Researcher: The target is a DUF3019 domain-containing protein from Gilvimarinus, with this sequence: MSASGAPKGALVELQVRPSLCILKAGEDNCRDQITISWQAEEPFTVCLYASGEAAPLRCWENSRSGRHASSLEARDDIRFQLIDAAQNPSRVLASGEFEVVAQTQRYRRRRRNPWSFF

The starting design is a 63-residue minibinder: PSEKQKAFLRYIVEHFSKKEIARFVLENEDREMIEFLVKILRGRNSLDAHEIADRLEQEFLNQ

Predicted complex (target, then binder):
Amino acid sequence: MSASGAPKGALVELQVRPSLCILKAGEDNCRDQITISWQAEEPFTVCLYASGEAAPLRCWENSRSGRHASSLEARDDIRFQLIDAAQNPSRVLASGEFEVVAQTQRYRRRRRNPWSFF
Amino acid sequence: PSEKQKAFLRYIVEHFSKKEIARFVLENEDREMIEFLVKILRGRNSLDAHEIADRLEQEFLNQ
Repeated sequence: MSASGAPKGALVELQVRPSLCILKAGEDNCRDQITISWQAEEPFTVCLYASGEAAPLRCWENSRSGRHASSLEARDDIRFQLIDAAQNPSRVLASGEFEVVAQTQRYRRRRRNPWSFF
Repeated sequence: PSEKQKAFLRYIVEHFSKKEIARFVLENEDREMIEFLVKILRGRNSLDAHEIADRLEQEFLNQ
């Protein structure tokens, strides 16, 4: 039995898993197998896009959820957006990021040891 | 870790983004501190915290 009240708006959630990579010195790219999934309380016709790419990674028609698994190589953050393709102008329903954190290389002795402050 | 250090790590978990946590750890590597941080993260009821813990463990604590 669901609550008698209507759900609040058309919430759409998107997850990128894994969503964090730590790029150590000597590595050019993060390489990962990721899964992007989304869920909605009502059906949508949507396409999933990655930043820097014009073509969608995948589209779904009249769906409440979806998954897209892929391998990727990244040097920098990638933003993923789920876009409602039935709207004009199109509307971003949800977003998520694959984040890359790289080791600071030039001045490795810049900060001594912040742990000693505590 | 000292009690001050533990308190700081709890503060980081509560107030820092995952990217900020990873950056701080990357720039201030200390195995004992990282082990405690992972313990705190795994104790939270959050999939994001558990993912961060997994990644930190993989990259710094090497199994």

Where do they meet?

Modeller: Binder helices 2 and 4 lie against target strands and loops around Arg17 to Ile22 and Glu99 to Gln103. Helix 1 and nearby binder residues meet Trp115 and Phe118 in the target's tail. All structures and binding effects here are computed estimates, untested by experiment. Each round mutates the best design so far, the template.

Researcher: Would changing binder phenylalanine 36 to glutamate improve our hit?

Modeller: No, it's predicted to be a lateral change. Neither side chain makes steady target contact from this helix 3 position. Elsewhere, binder Glu27 gains a hydrogen bond to target Tyr107, while binder Leu26 leaves target Ala102. The start remains the template.

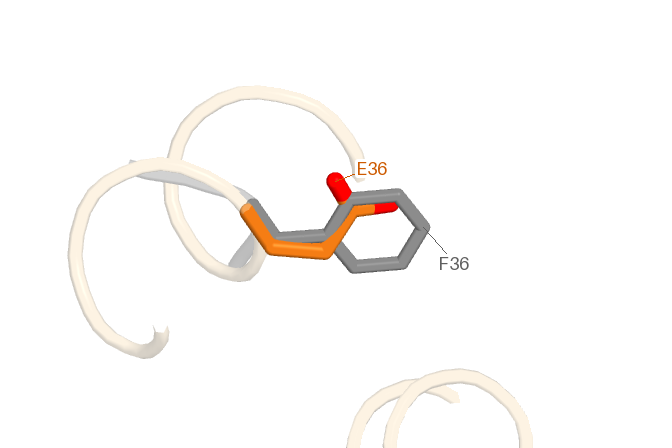
Phenylalanine 36 to glutamate, with the old side chain gray and the new one orange; target residues, blue in other close-ups, are too distant to draw. Throughout, dashed lines are the polar contacts of just the one model drawn; only those that persist from model to model count as bonds in the text.

Researcher: Is lysine 4 to arginine, with phenylalanine 24 to aspartate, an upgrade?

Modeller: No, it's a large predicted downgrade. In the template, Lys4 in helix 1 rests against target Phe118, and Phe24 in helix 2 against target Trp115. The variant cannot be placed reliably on the target. Putting a charge where an aromatic ring sat may be costly, but the two mutations aren't separated.

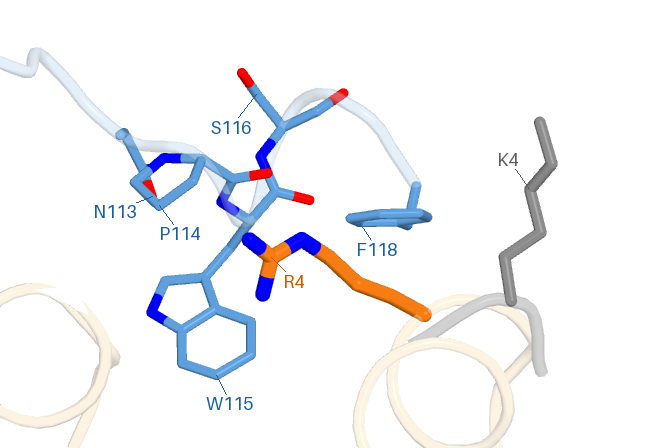
Lysine 4 to arginine, overlaid on the earlier design's pose, near target Trp115 and Phe118.

Researcher: Does lysine 19 to phenylalanine, with phenylalanine 24 to isoleucine, make a stronger binder?

Modeller: No, it's expected to bind about as well. In helix 2, Phe19 gives up lysine's salt bridge to target Asp77 and reaches target Leu20, which binder Ala22 stops touching. Ile24 keeps target Trp115 and adds Pro114. New nonpolar contact may offset the lost charge pair.

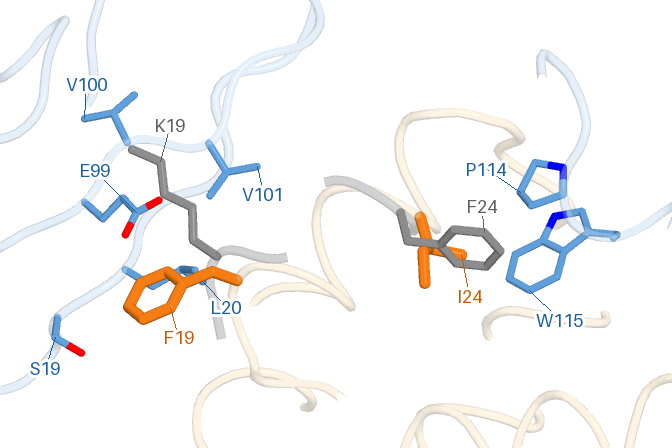
Lysine 19 to phenylalanine and phenylalanine 24 to isoleucine, with target Leu20, Glu99, Val101, Pro114 and Trp115.

Researcher: Would swapping the template for the leucine 26 to methionine variant improve our hit?

Modeller: No, the modelled change is lateral. This helix 2 residue keeps target Val101, Ala102 and Gln103 but loses Ile22. Binder Ala22 also loses some packing, while binder Lys18 gains a salt bridge to target Glu99. Methionine seems an adequate hydrophobic substitute.

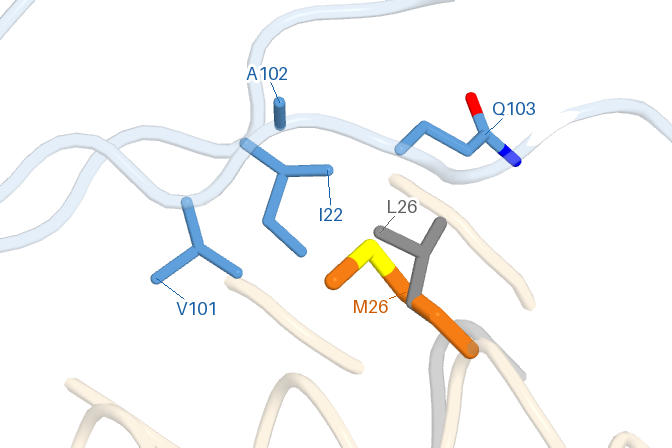
Leucine 26 to methionine, with target Ile22, Val101, Ala102 and Gln103.

Researcher: Is leucine 9 to alanine, with glutamate 27 to asparagine, an upgrade?

Modeller: No, it's a sideways move in the predictions. Shortening residue 9 in helix 1 removes its contact with target Trp115, though binder Ile12 now meets that ring, perhaps compensating. Asn27 in helix 2 only grazes target Gln103 and Thr104. The template is still the start.

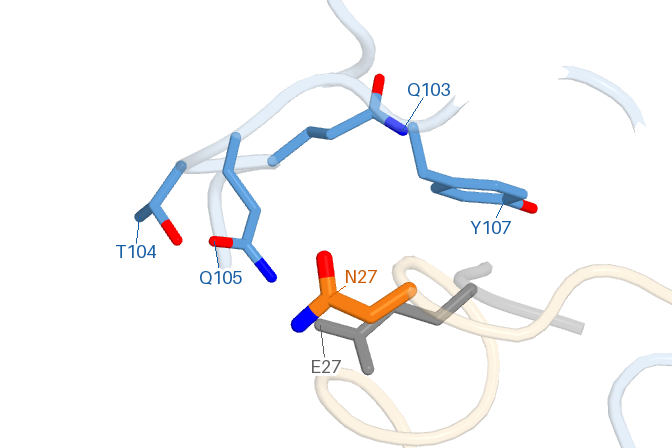
Glutamate 27 to asparagine, with target Gln103, Thr104, Gln105 and Tyr107.

Researcher: Would glutamate 27 to lysine, with glutamate 51 to aspartate, improve our hit?

Modeller: Yes, it's a predicted improvement, and both mutations enter the template. Binder residue 27 has no steady target contact before or after. In helix 4, Glu51 forms a salt bridge with target Arg17 and hydrogen bonds to the Ser19 and Leu20 backbone. The shorter Asp51 bonds to both backbone and side chain of target Ser19, while binder Asp54 takes over Arg17. Binder Lys18 gains a salt bridge to target Glu99, though helix 2 loses some contact with target Val101. This round alone cannot apportion the credit.

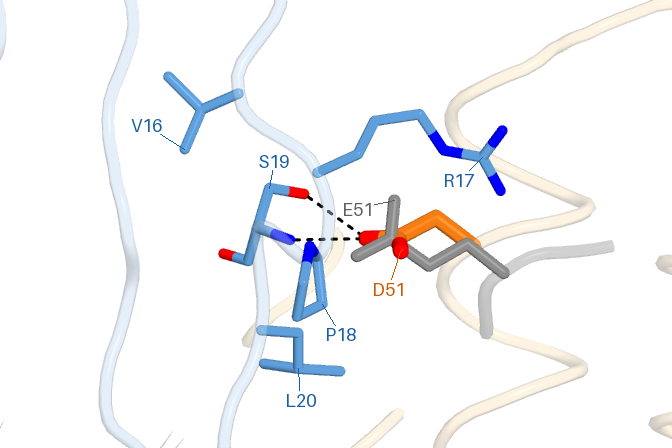
Glutamate 51 to aspartate, with target Arg17, Pro18, Ser19 and Leu20.

Researcher: Is the glutamine 5 to asparagine variant a stronger binder?

Modeller: No, its computed binding is about the same. Gln5 in helix 1 touches target Phe118 and hydrogen bonds to its backbone. The shorter Asn5 does neither, suggesting that this tail contact contributes little.

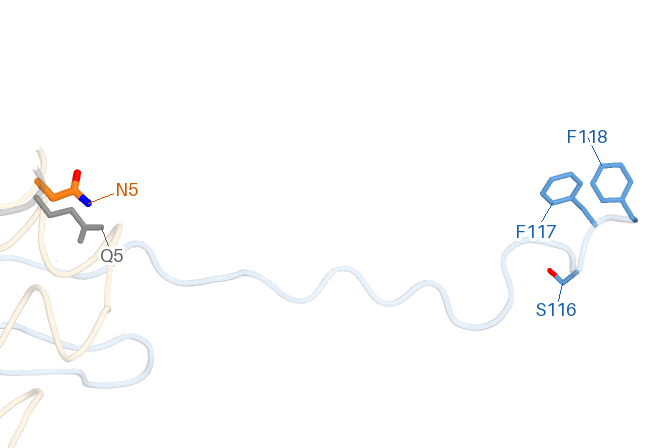
Glutamine 5 to asparagine, with target Ser116, Phe117 and Phe118.

Researcher: Is isoleucine 52 to valine an upgrade over the template?

Modeller: Yes, it's a predicted upgrade, and Val52 is carried forward. Both side chains sit against target Leu20 from helix 4, and binder Gln5 gains contact with target Trp115. The smaller branched residue may fit more comfortably, but the contacts don't clearly explain the gain.

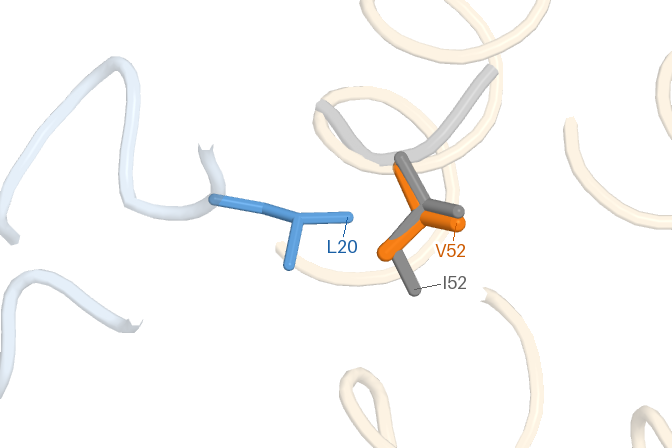
Isoleucine 52 to valine, beside target Leu20.

Researcher: Does returning aspartate 51 to glutamate make a stronger binder?

Modeller: No, it's predicted to be weaker, so Asp51 stays. Glu51 regains the salt bridge to target Arg17 and keeps the Ser19 bonds, but leaves Pro18. Binder Lys18 also loses its pairing with target Glu99. This isolates a benefit of aspartate, whose shorter reach may seat the neighbouring residues better.

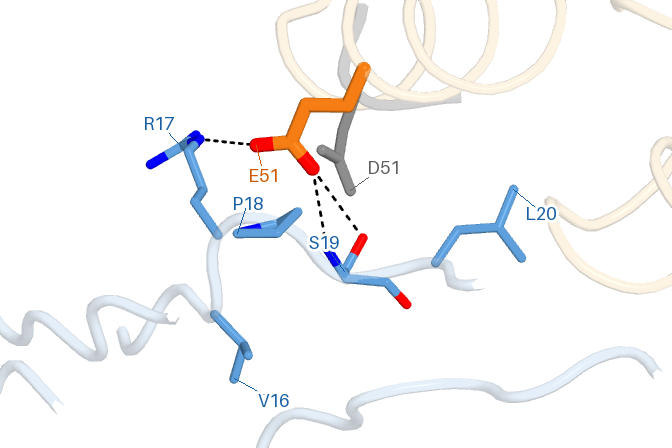
Aspartate 51 to glutamate, with target Arg17, Pro18, Ser19 and Leu20.

Researcher: Would changing lysine 27 to valine improve our hit?

Modeller: No, it's a modelled setback. In the current template, Lys27 lies against target Tyr107, and valine does too, although binder Gln5 loses target Trp115. The local contacts don't explain the drop; valine's lower tendency to form helices is one possibility.

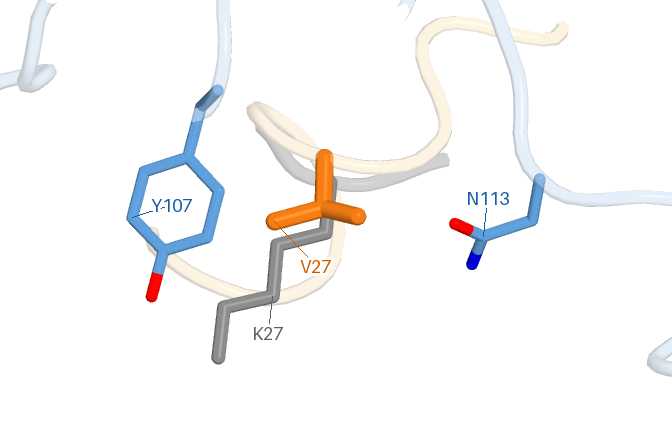
Lysine 27 to valine, with target Tyr107 and Asn113.

Researcher: Is glutamate 59 to lysine an upgrade?

Modeller: Yes, it's a large predicted upgrade, and Lys59 joins the template. Glu59 in helix 4 touches target Ile22 and pairs with target Lys24. Lys59 lies along both, hydrogen bonds to the Ile22 backbone and forms a salt bridge with target Glu27. Lysine seems to suit this spot because its long carbon chain supplies packing while its positive tip reaches polar partners.

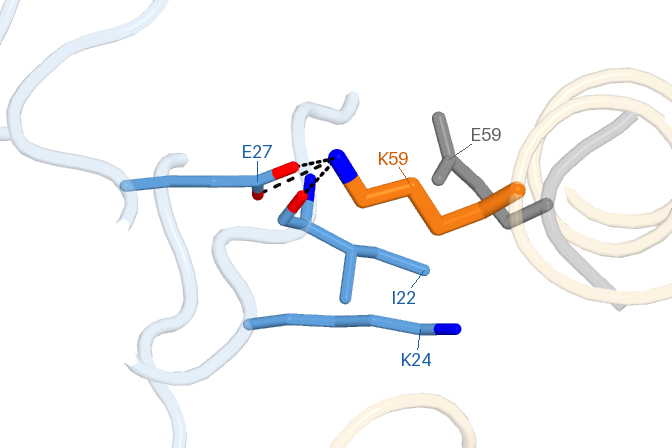
Glutamate 59 to lysine, with target Ile22, Lys24 and Glu27.

Researcher: Is the alanine 22 to lysine variant a stronger binder?

Modeller: No, it's expected to be far weaker. Ala22 in helix 2 nestles among target Leu20, Ile22 and Val101. With lysine, no dependable bound arrangement emerges. A long, charged side chain probably cannot fit this tight hydrophobic space.

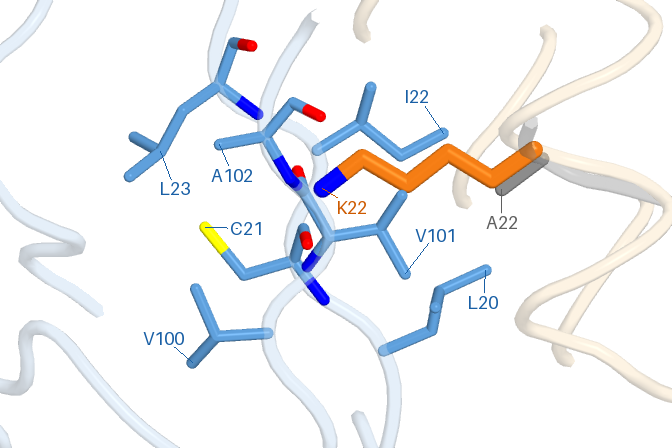
Alanine 22 to lysine, overlaid on the earlier design's pose, among target Leu20, Ile22 and Val101.

Researcher: Would adopting aspartate 51 to tryptophan improve our hit?

Modeller: No, it's a large computed setback. Trp51 rests on target Arg17 and Pro18 but loses aspartate's hydrogen bonds to Ser19. The salt bridge between binder Lys18 and target Glu99 also goes. Bulk apparently cannot replace a close polar fit to this loop.

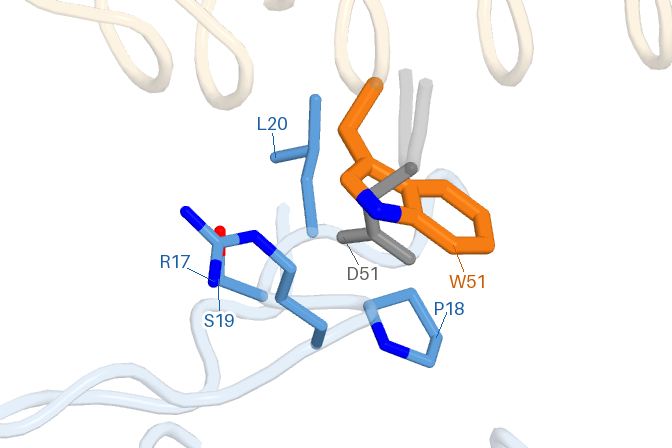
Aspartate 51 to tryptophan, with target Arg17, Pro18, Ser19 and Leu20.

Researcher: Is lysine 59 to glutamine an upgrade?

Modeller: No, it's a predicted downgrade. Gln59 still touches target Ile22 and bonds to its backbone, but packing against target Lys24 gives way to a hydrogen bond from the binder backbone. The salt bridge to target Glu27 disappears, which suggests that the positive charge matters.

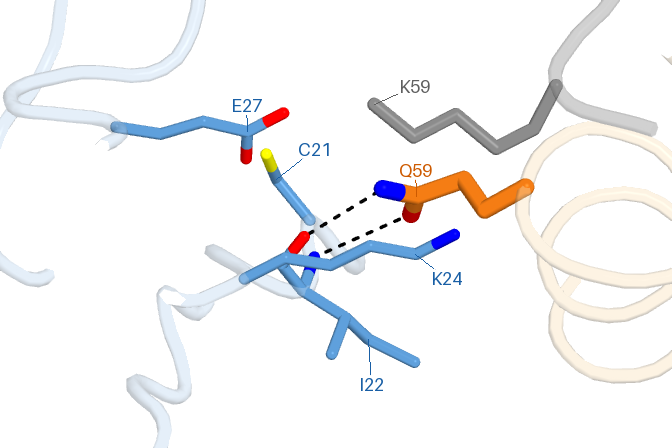
Lysine 59 to glutamine, with target Ile22, Lys24 and Glu27.

Researcher: Does lysine 19 to arginine make a stronger binder?

Modeller: No, it's modelled to bind about as well, so Lys19 stays. Arginine keeps the target Asp77 salt bridge and Val101 contact, adding a salt bridge to target Glu99 and a hydrogen bond to the Val100 backbone. These extra bonds may only repay the cost of displacing water.

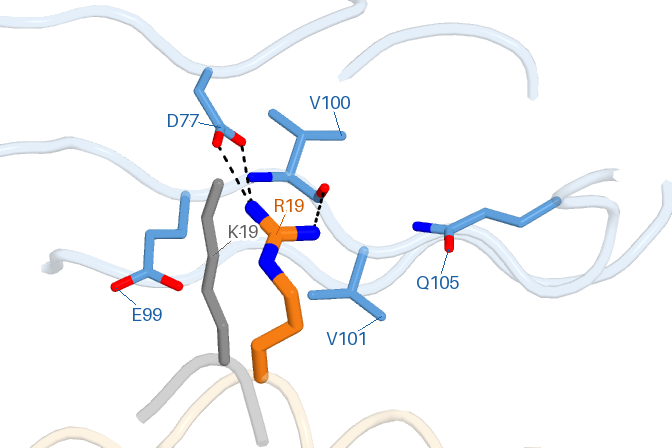
Lysine 19 to arginine, with target Asp77, Glu99, Val100 and Val101.

Researcher: Would changing leucine 26 to serine improve our hit?

Modeller: No, the predicted setback is large. Leu26 spans target Ile22 and Gln103, whereas Ser26 reaches only Gln103. Methionine also loses Ile22, on an earlier template, without a penalty, so the likelier cause is the loss of hydrophobic bulk generally.

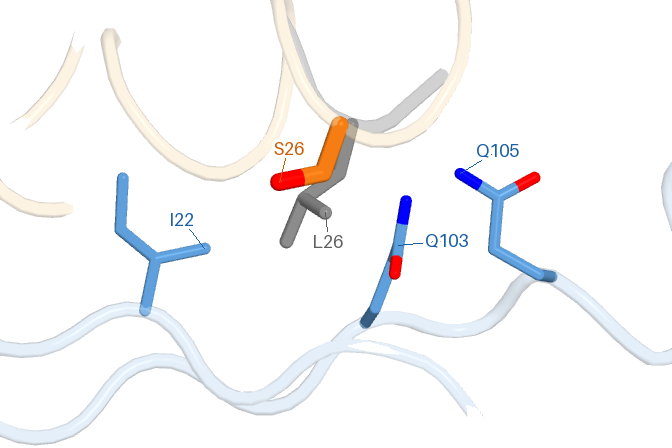
Leucine 26 to serine, with the old binder overlaid on the new pose, near target Ile22, Gln103 and Gln105.

Researcher: Is alanine 22 to valine, with glutamate 29 to lysine, an upgrade?

Modeller: No, it's a computed downgrade. Val22 keeps target Ile22 and Val101 but loses Leu20. In a binder loop, Glu29 merely brushes target Lys24 and Gln103, and Lys29 just Gln103. Crowding at position 22 would fit the lysine result there, but the charge reversal at 29 could also contribute.

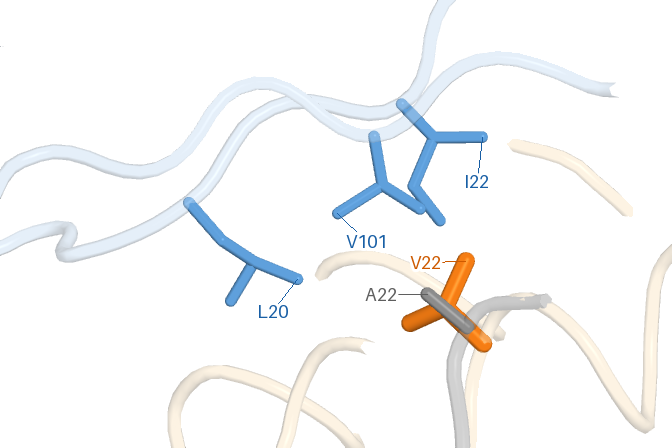
Alanine 22 to valine, with target Leu20, Ile22 and Val101.

Researcher: Is the lysine 18 to methionine variant a stronger binder?

Modeller: No, it's predicted to be much weaker. Lys18 in helix 2 hydrogen bonds to target Ser19 and pairs with Glu99, while uncharged Met18 only skims target Leu20. Binder Asp51 and Val52 also lose their holds on target Ser19 and Leu20, respectively, so Lys18 may help position both helices.

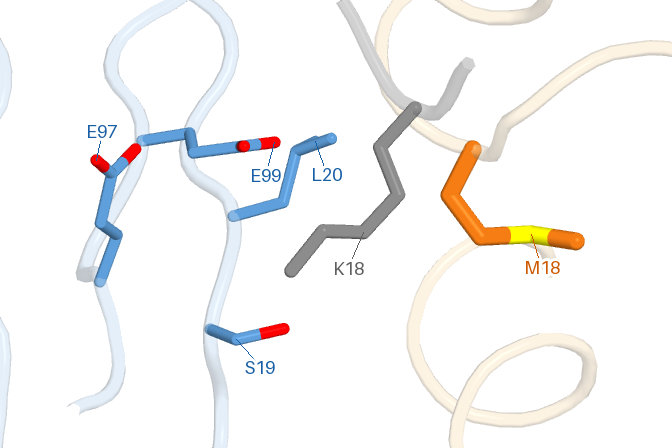
Lysine 18 to methionine, with target Ser19, Leu20, Glu97 and Glu99.

Researcher: Which design ranks best overall?

Modeller: The one carrying glutamate 27 to lysine, glutamate 51 to aspartate, isoleucine 52 to valine and glutamate 59 to lysine. It has a confidently modelled interface and is predicted to bind far better than the start. Its sequence is: PSEKQKAFLRYIVEHFSKKEIARFVLKNEDREMIEFLVKILRGRNSLDAHDVADRLEQKFLNQ

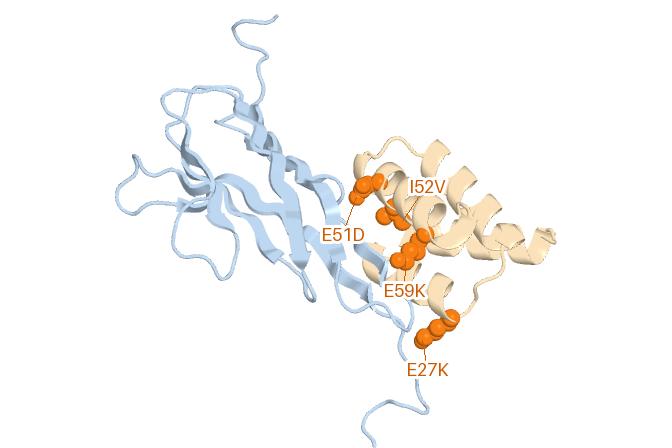
The final complex, with the target pale blue, the binder pale orange and side chains that differ from the start as orange spheres.

Researcher: What does this target want from a binder?

Modeller: The predictions favor helices 2 and 4 fitting closely over target Leu20, Ile22 and Val101. On the binder, that means a tiny residue at 22, a sizeable hydrophobic one such as leucine or methionine at 26, and valine over isoleucine at 52.

Around that patch, they favor Lys18 for target Ser19 and Glu99, a short Asp51 for the target's Pro18 and Ser19 loop, and Lys59 for target Glu27 and the Ile22 backbone. Binder Arg55 pairs with target Asp32, and binder Phe60 covers target Ile22 and Lys24, though neither is varied here. Binder positions 5, 19 and 36 appear more tolerant.

They disfavor a long, charged residue at binder position 22, a small polar one at 26, valine at 27, longer or bulkier side chains at 51, and removing the positive charge at 18 or 59.